Side-chain variants of a nanobody against a HAD family phosphatase

The target is a HAD family phosphatase from Bacteroidota.

Target sequence: MKYKAIFIDVDGTLLTDELIISSGTKEVLGKLNKQGILISIVTARPPGASLPYYNELGVTENPIICFNGALIMQNNMVLHEEVIGAMEIMQIINEVKNFNINISLYKHHDWYTNQIDYWIKQEVQITHAKVTKIDFDLLISSNFYANKLLLMGQPFEISNVETHLKNIGFDYLNIHKSKPTYLEIMNNSASKSRGIEGIIKVLDITADEIITIGDNFNDIDMFLLARTSIAMGNAPEEVKKYATIVTDNNNSDGIRKALNNLIKK

Starting nanobody, numbered sequentially along the chain: QWQLVESGGGLVQAGGSLRLSCTASGFTFSKYNNGWYRQTAGNEREWVAFIRSNGFTTYADSVKGRFTISRDNAKNTVYLQMNSLKPEDTAVYYCATEDLSGGYSKIYWGQGTPVTVSS

Here is the predicted structure of the unmutated complex.
């Protein structure tokens, strides 16, 4: 069997717990890239938090799948996106205005908010990202859209907001907590597998010719898409059941070990 | 082509009622989220009411209890029933639909229907 592409999650997969790409991982991916195998990241992260690792791997011309499939970019151009439009954003803003939370909007490389508060300052410290302050009253007139909304607040506020928004019934949106203090909102048609399907269809690559590598519940859909899938050793046991191969954890060169065994030299 | 046509505006005395209609052509209203907005001279458009594809409705605080948004799928028409009108409801009223197809957002607007509430 000849593989043409490898799709790799970032956190808990490509990266060690110290948020670096091990030398073993760089070596094996670099070798496969030189052999003409497409190396592509598939991540929940925005592009700005993912592209440094693309630079480190030397694959900056390859497509990248961000926001769990809500954004596919190549060479700073949008190849595909799933969005939340200005009318829905304004409805969400109106419905949550009486909660003590921050509202952040992500579009392509950009991060927007209406207020620079504790949550914004904390997120800047964590991500080193630039935020732009905008006037939410202008979203309709500017025909704004976002790939993702992030609501940040104390756990009680976030749980109450989550319940409130779910009771309204945003049928086209996925609304869930990524942390007790973070509520994430994206178009519910976004998924890692659908992002991968878009790329391989354009490149005339089949599901039998790809490898998917991940470590968490949001990776199961791409495991089921690919004939060959690799779960990292740090994955929950339930997640491992959906992969064709289980390897060592992200701190023990799991990617290198699995790919060396699977793709003979 | 997607088009929205509002009708039903006019002059009414305070305490009166009007029913605005917005009829769509080129697409089916019930597949999309629809809203009513209003605008006074020199100001941004103000959201009034919203009806989601699933039928959920929500209203601006200034109109709650007085205005009702509804949809007639057979006529491909969205309505705004405005009761207990006040002079501050005077504005040009616009209906809007948000198209999210093709991976980006575009908002389609009608041309507006003026409403004047005399004291």
């Amino acid at each position: 069997m000849k593989y043409k592409a490898i799709f790799i999650d970032v956190d808990g997969t490509l990266l060690t717990d110290e948020l670096i790409i091990s030398s073993g991982t760089k070596e094996v991916l670099g070798k496969l890239n030189k052999q003409g195998i497409l190396i592509s990241i598939v991540t929940a992260r925005p592009p700005g938090a993912s592209l440094p690792y693309y630079n480190e791997l030397g694959v900056t011309e390859n497509p990248i799948i961000c926001f769990n499939g809500a954004l596919i970019m190549q060479n700073n151009m949008v190849l595909h996106e799933e969005v939340i439009g200005a009318m829905e954003i304004m409805q969400i803003i109106n419905e949550v205005k009486n909660f003590n939370i921050n509202i952040s909007l992500y579009k392509h490389h950009d991060w927007y908010t209406n207020q620079i508060d504790y949550w914004i300052k904390q997120e800047v410290q964590i991500t080193h990202a630039k935020v732009t302050k905008i006037d939410f009253d202008l979203l309709i007139s500017s025909n704004f859209y976002a790939n993702k909304l992030l609501l940040m607040g104390q756990p009680f506020e976030i749980s109450n907001v989550e319940t409130h928004l779910k009771n309204i019934g945003f049928d086209y949106l996925n609304i869930h907590k990524s942390k007790p203090t973070y509520l994430e909102i994206m178009n519910n048609s976004a998924s890692k597998s659908r992002g991968i399907e878009g790329i391989i269809k354009v490149l005339d690559i089949t599901a039998d010719e790809i490898i998917t590598i991940g470590d968490n519940f949001n990776d199961i859909d791409m495991f089921l898409l690919a004939r060959t899938s690799i779960a990292m050793g740090n994955a929950p046991e339930e997640v491992k059941k959906y992969a064709t191969i289980v390897t060592d954890n992200n701190n023990s060169d799991g990617i290198r070990k699995a790919l060396n065994n699977l793709i003979k030299k | 082509q997607w088009q929205l046509v509002e009708s039903g505006g006019g002059l009414v005395q305070a305490g009166g009622s009007l029913r605005l209609s917005c009829t769509a052509s080129g697409f089916t209203f019930s597949k999309y989220n629809n809203g009513w907005y209003r605008q006074t001279a020199g100001n941004e458009r103000e959201w009034v009411a919203f009806i989601r594809s699933n039928g959920f409705t929500t209203y601006a605080d200034s109109v709650k209890g007085r205005f009702t948004i509804s949809r007639d799928n057979a006529k491909n028409t969205v309505y705004l029933q405005m009761n207990s009108l006040k002079p501050e409801d005077t504005a040009v009223y616009y209906c809007a639909t948000e198209d999210l197809s093709g991976g980006y957002s575009k908002i389609y607007w009608g041309q507006g229907t003026p409403v004047t509430v005399s004291s």

All structures and binding effects described here are computed predictions, and none is an experimental finding.

Round 1 makes the edit S105→H in the binder's CDR3, where the serine backbone forms a hydrogen bond with target N143. Predicted affinity is retained from the parent, the best design so far, and the edit is not kept. The histidine rests against target N143 and Y145, but the hydrogen bond is lost, as are those from binder K31 and N33. The gains and losses plausibly cancel.

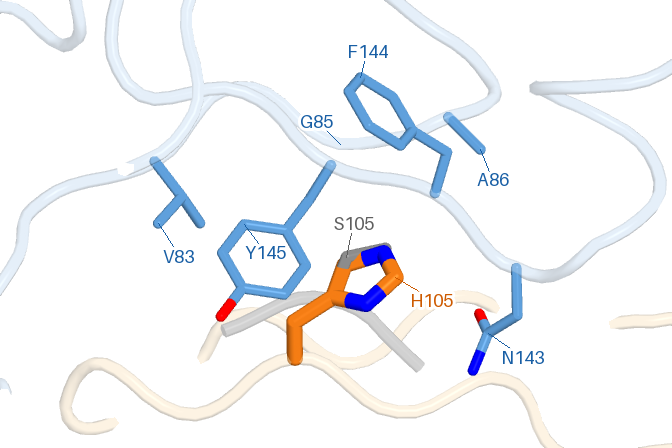
S105→H near target N143 and Y145, with the old side chain in gray, the new one in orange and target residues in blue. Throughout, dashed lines are the polar contacts of just the one model drawn; the text counts only contacts that most of the models share.

Round 2 tests N34→M in CDR1, where the asparagine only grazes target M87. After this edit, the binder is predicted to hold the target far more tightly than the parent does, and M34 is carried forward. The methionine is just as peripheral to M87, and although binder F56 gains contact with target E95, the contacts do not explain so large an effect. This position usually faces a nanobody's core, so a hydrophobic side chain may better support the binding loops.

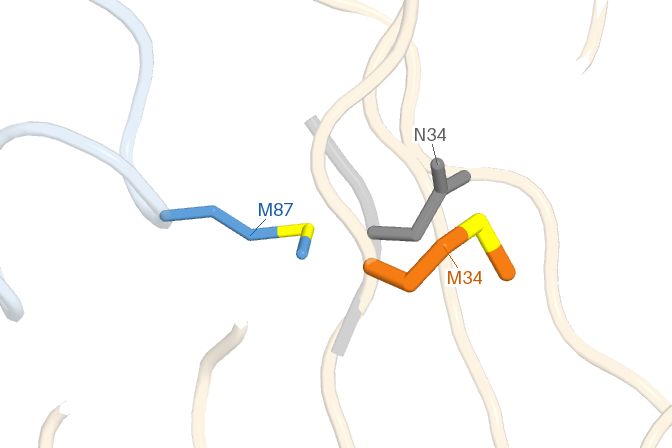
N34→M, shown with target M87.

Round 3 makes N33→S at the adjacent CDR1 position, where the asparagine now lightly brushes target M87 and E88. Compared with the parent, the edit is predicted to reduce affinity, and it is dropped. The serine has no lasting contact with the target. New contacts elsewhere, including a hydrogen bond from binder S53 to target D171, apparently fail to compensate for a side chain too short to reach the target helix.

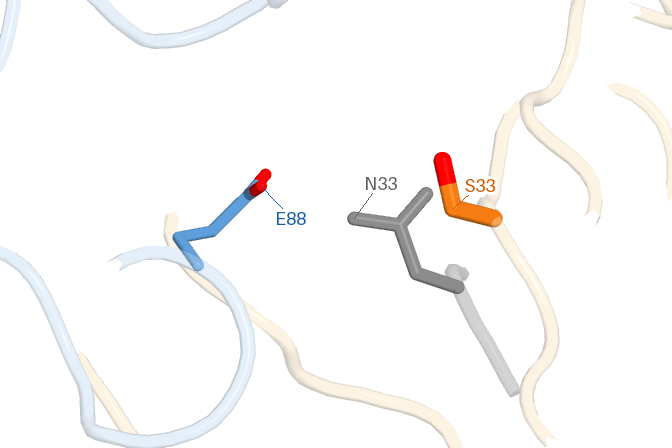
N33→S, shown with target E88.

Round 4 replaces the same asparagine, at the fringe of target M87 and E88, through N33→M. Against the parent, this variant wins on predicted affinity and becomes the new parent. The methionine packs against target M87 and Q91. A long, flexible, nonpolar side chain probably fills space along the helix that asparagine and serine both leave open.

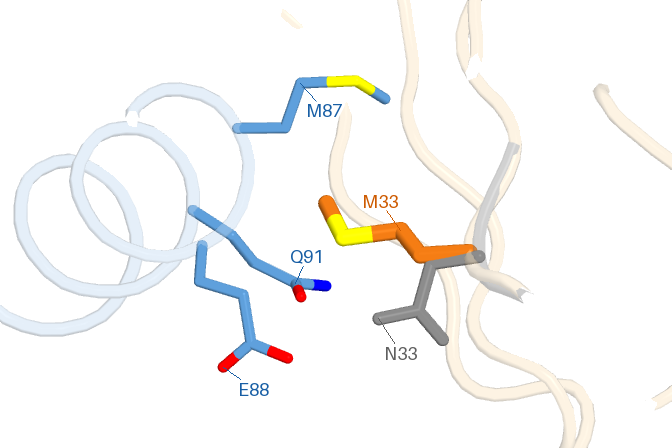
N33→M beside target M87, E88 and Q91.

Round 5 combines T97→S and S105→Q in CDR3. The threonine has marginal contact with target M87, and the serine with target G85, A86 and Y145. Once both edits are made, the modelled interaction is about as strong as in the parent, and neither is kept. Binder S97 stays marginal, while Q105 hydrogen-bonds to the backbone of target S142 and lies against N143 and Y145. Binder Y37, I107 and W109 lose contact with target I140, which may offset these additions.

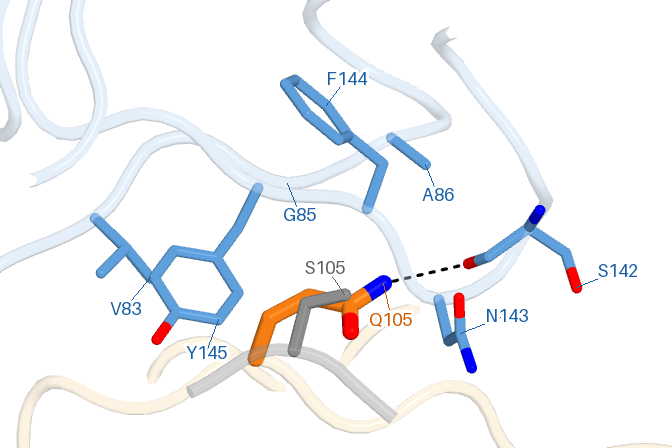
S105→Q beside target S142, N143 and Y145.

Round 6 applies S105→H to the parent carrying M33 and M34, in which the serine skims target G85, A86 and Y145. Set against that parent, the variant is predicted to be an equivalent binder, so S105 stays. The imidazole ring lies against target G85, N143 and Y145, with no change elsewhere. Covering more of these loops seems to add little by itself.

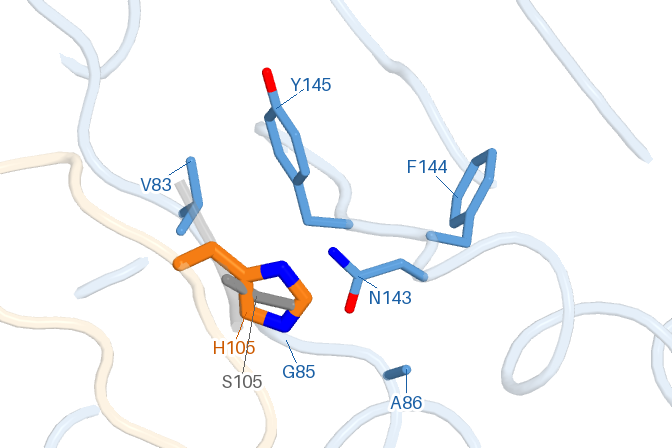
S105→H among target G85, A86, N143 and Y145.

Round 7 makes G35→L in CDR1, where the glycine scarcely reaches target M87. Computed affinity remains at the parent's level, and the edit is set aside. The leucine meets target M87 and I140, a reasonable chemical match for a nonpolar side chain. The cost of fitting it into a space previously occupied by glycine may cancel the benefit.

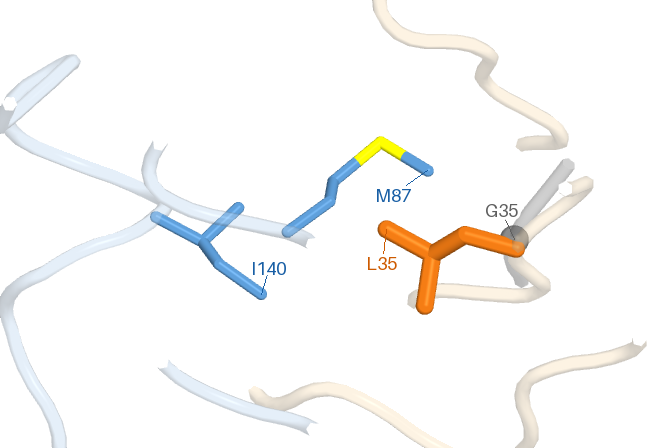
G35→L with target M87 and I140.

Round 8 tests T97→L, replacing a CDR3 threonine that is only just in contact with target M87. After the edit, the binder is expected to hold the target about as tightly as the parent, which remains in place. The leucine engages M87 no better, while binder Y37 shifts from target I140 to M87. The side chain at 97 probably points away from the interface.

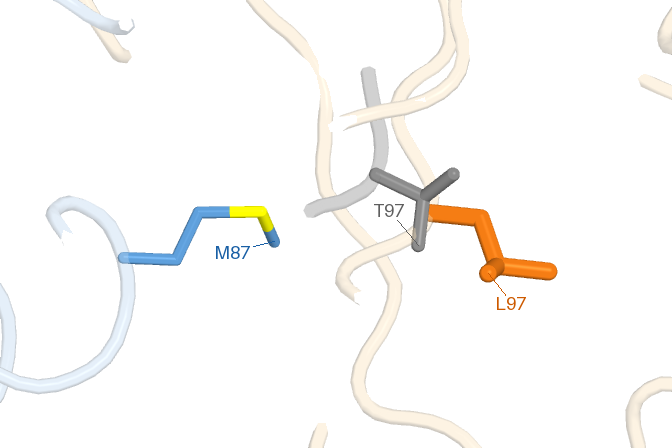
T97→L, shown with target M87.

Round 9 makes R52→N in CDR2. The arginine forms a salt bridge with target E88, hydrogen-bonds to Q91 and lies against Q91 and F170. Compared with the parent, the edit is predicted to preserve affinity, and it is not adopted. The asparagine keeps only a hydrogen bond to Q91, while binder S53 gains one to target D171. The salt bridge thus appears replaceable, perhaps because pairing charges at a protein surface repays little more than the cost of removing their water.

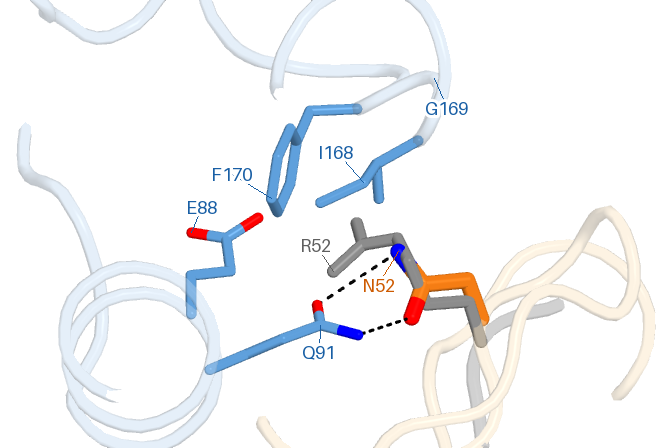
R52→N near target E88, Q91 and F170.

Round 10 tries R52→Y, again removing the arginine that engages target E88, Q91 and F170. Against the parent, this variant loses heavily on predicted affinity and is discarded. The tyrosine contacts target Q91, I168 and F170 but makes neither polar bond. Binder M33 also loses target Q91, and binder F56 loses target E95. Since asparagine gives up the salt bridge without penalty, the likelier cause is a rigid, bulky ring disturbing its neighbours.

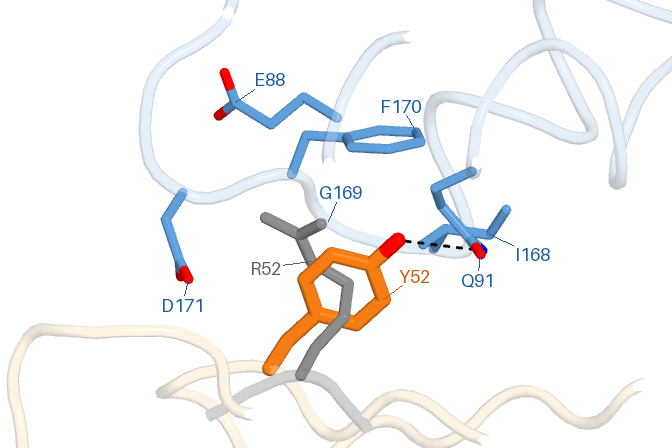
R52→Y among target E88, Q91, I168 and F170.

Round 11 introduces R52→L at the same site facing target E88, Q91 and F170. Once the edit is made, the computed strength of the interaction is preserved, and the parent keeps R52. The leucine touches only F170, while binder S53 and N54 gain hydrogen bonds to target D171 and the G169 backbone, respectively. Leucine also lacks both of the arginine's polar bonds, which supports size and shape as the difficulty with tyrosine.

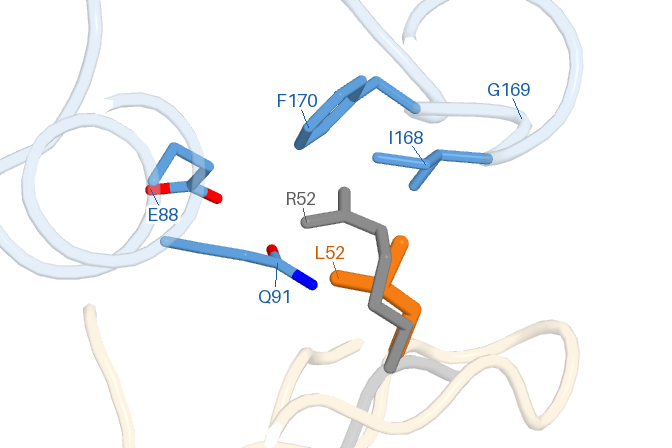
R52→L near target E88, Q91, G169 and F170.

Round 12 pairs N54→Y in CDR2 with S105→K in CDR3. The asparagine hydrogen-bonds to the backbone of target I168, and the serine sits at the edge of target G85, A86 and Y145. Set against the parent, the variant is an equivalent binder in the prediction, and neither edit is retained. Binder Y54 loses the hydrogen bond and merely brushes target D171, while K105 reaches target V83. The edits could each be neutral or could offset one another.

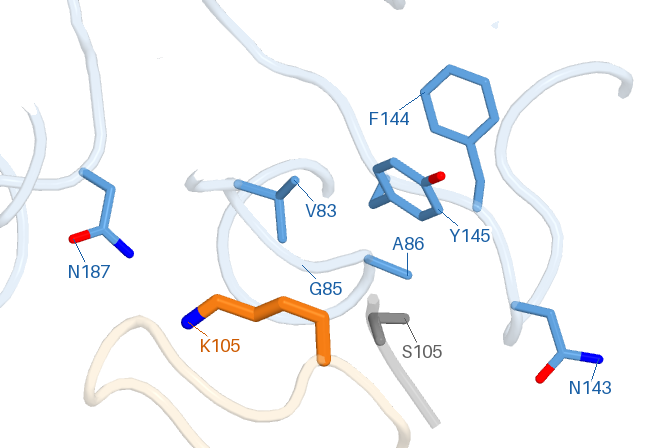
S105→K near target V83, G85, A86 and Y145.

Round 13 makes F56→R in CDR2, where the phenyl ring rests on target E95 and I168. Predicted affinity is greatly diminished relative to the parent, so F56 stays. The arginine still touches I168 but forms no salt bridge with E95, and both it and binder T58 lose their packing against that glutamate. This patch seems to suit a flat, nonpolar ring better than a flexible, charged chain, despite the nearby acid.

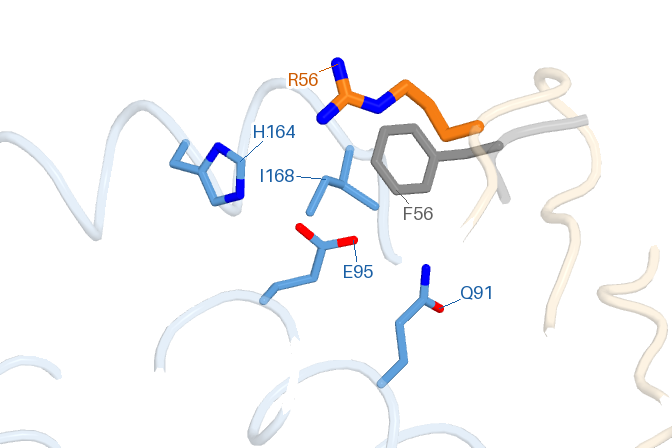
F56→R beside target Q91, E95, H164 and I168.

Round 14 tests T97→Y at the CDR3 threonine that grazes target M87. After this edit, the modelled binder grips the target about as tightly as the parent, which is unchanged. Even tyrosine makes almost no contact with M87, and small gains and losses occur elsewhere. Tolerance of so large a ring fits a side chain directed away from the target.

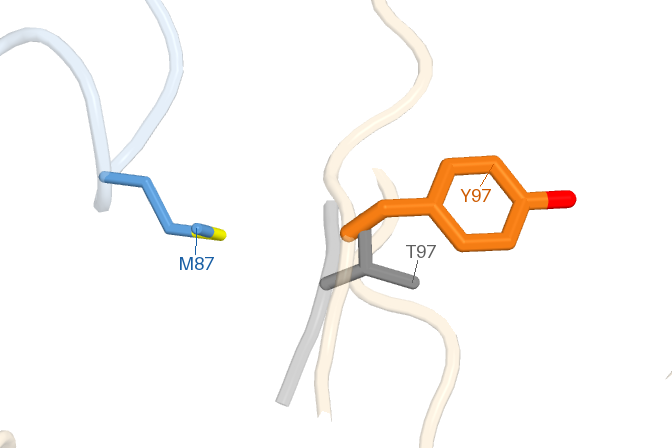
T97→Y, shown with target M87.

Round 15 makes T97→M, starting from the same slight contact with target M87. Compared with the parent, the edit is predicted to preserve affinity and is not carried forward. The methionine also stays at the margin of M87. Binder Y37, I107 and W109 again separate from target I140 without a net penalty, suggesting that this contact contributes little.

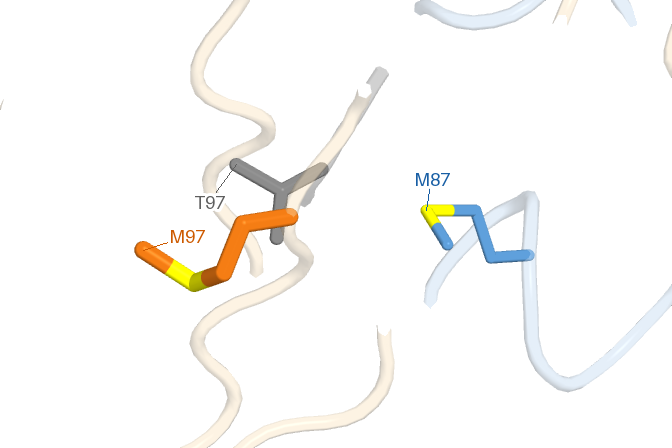
T97→M, shown with target M87.

Round 16 combines L100→T and S105→H in CDR3. The leucine lightly touches target V83 and G85, as the serine does target G85, A86 and Y145. Against the parent, the double variant wins on predicted affinity, and both edits are carried forward. Binder T100 settles against target V83, while H105 covers target G85, A86, N143 and Y145 and hydrogen-bonds to the A86 backbone. Because S105→H alone ties on the same parent and lacks that bond, the smaller residue at 100 may help the histidine seat itself. L100→T is not tested alone, so its own effect cannot be separated from cooperation between the two.

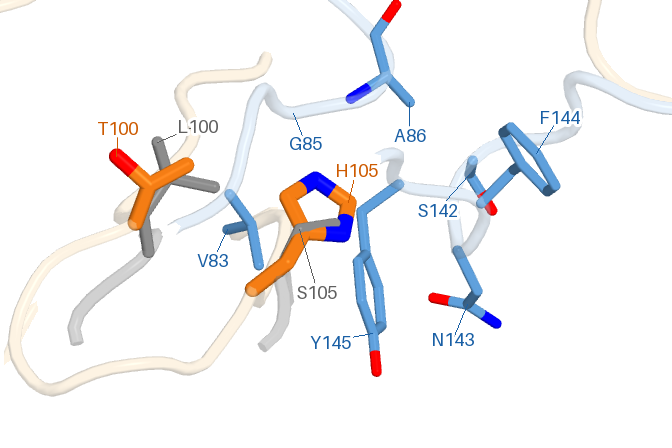
L100→T and S105→H with target V83, G85, A86, N143 and Y145.

Round 17 pairs G35→Y in CDR1 with I107→Y in CDR3. Both original residues have slight contact with target M87, and the isoleucine also with A86. Once these edits are made, the predicted interaction is severely undermined, and both are dropped. Both tyrosines press on M87, and Y107 also touches target N143 and hydrogen-bonds to the backbones of A86 and F144. However, binder M33 and F50 lose M87, and binder W47 loses target M90. The added rings probably displace more valuable packing, although neither can be blamed individually.

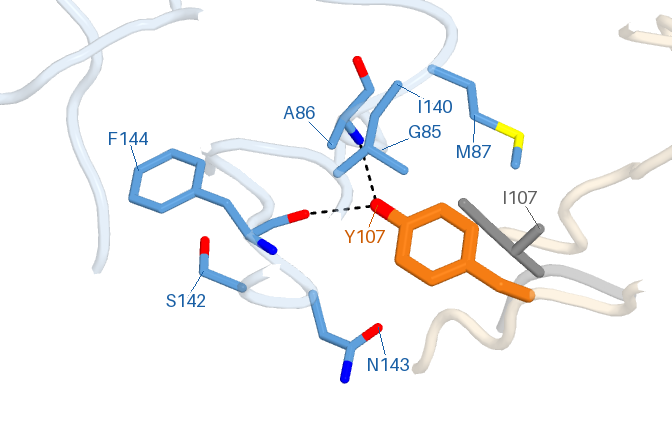
I107→Y among target A86, M87, N143 and F144.

The best design overall is the round 16 variant, which carries N33→M, N34→M, L100→T and S105→H. It is predicted to bind far better than the starting nanobody, and its interface is modelled with confidence.

Final sequence: QWQLVESGGGLVQAGGSLRLSCTASGFTFSKYMMGWYRQTAGNEREWVAFIRSNGFTTYADSVKGRFTISRDNAKNTVYLQMNSLKPEDTAVYYCATEDTSGGYHKIYWGQGTPVTVSS

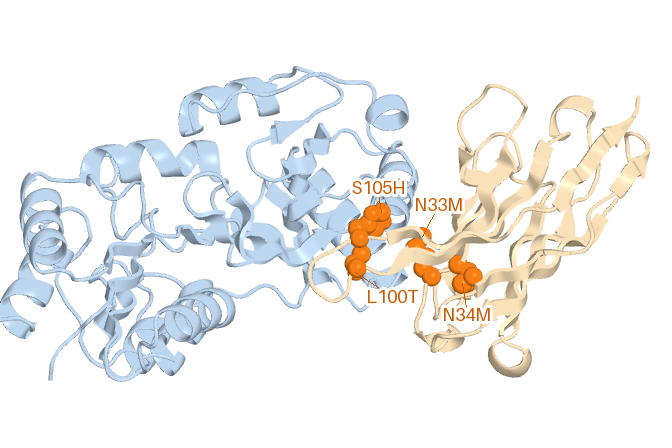
The whole final complex, with the target in pale blue, the binder in pale orange and the side chains that differ from the start as orange spheres.

The predictions favor a binder that lays nonpolar side chains along the target helix bearing M87, M90, Q91 and N94. Binder M33, Y37, W47 and F50 supply this surface, and methionine at 33 outranks the shorter, polar asparagine and serine. Methionine is also strongly favored over asparagine at 34, probably as internal support, and phenylalanine over arginine at 56, against target E95 and I168.

Polar contacts surround this patch. Binder E98 bonds to the backbone of target A86, M87 and E88, binder T58 to target Q91 and E95, and binder D61 pairs with target K97, although no round tests these positions. In CDR3, the predictions favor T100 together with H105, facing target V83 and the region around A86 and Y145.

Binder position 97 tolerates every side chain tried, and position 52 accepts arginine, asparagine or leucine. The changes to avoid, according to the predictions, are serine at 33, tyrosine at 52, arginine at 56 and tyrosines together at 35 and 107. Added contacts appear most useful when they leave the existing packing on the target helix intact.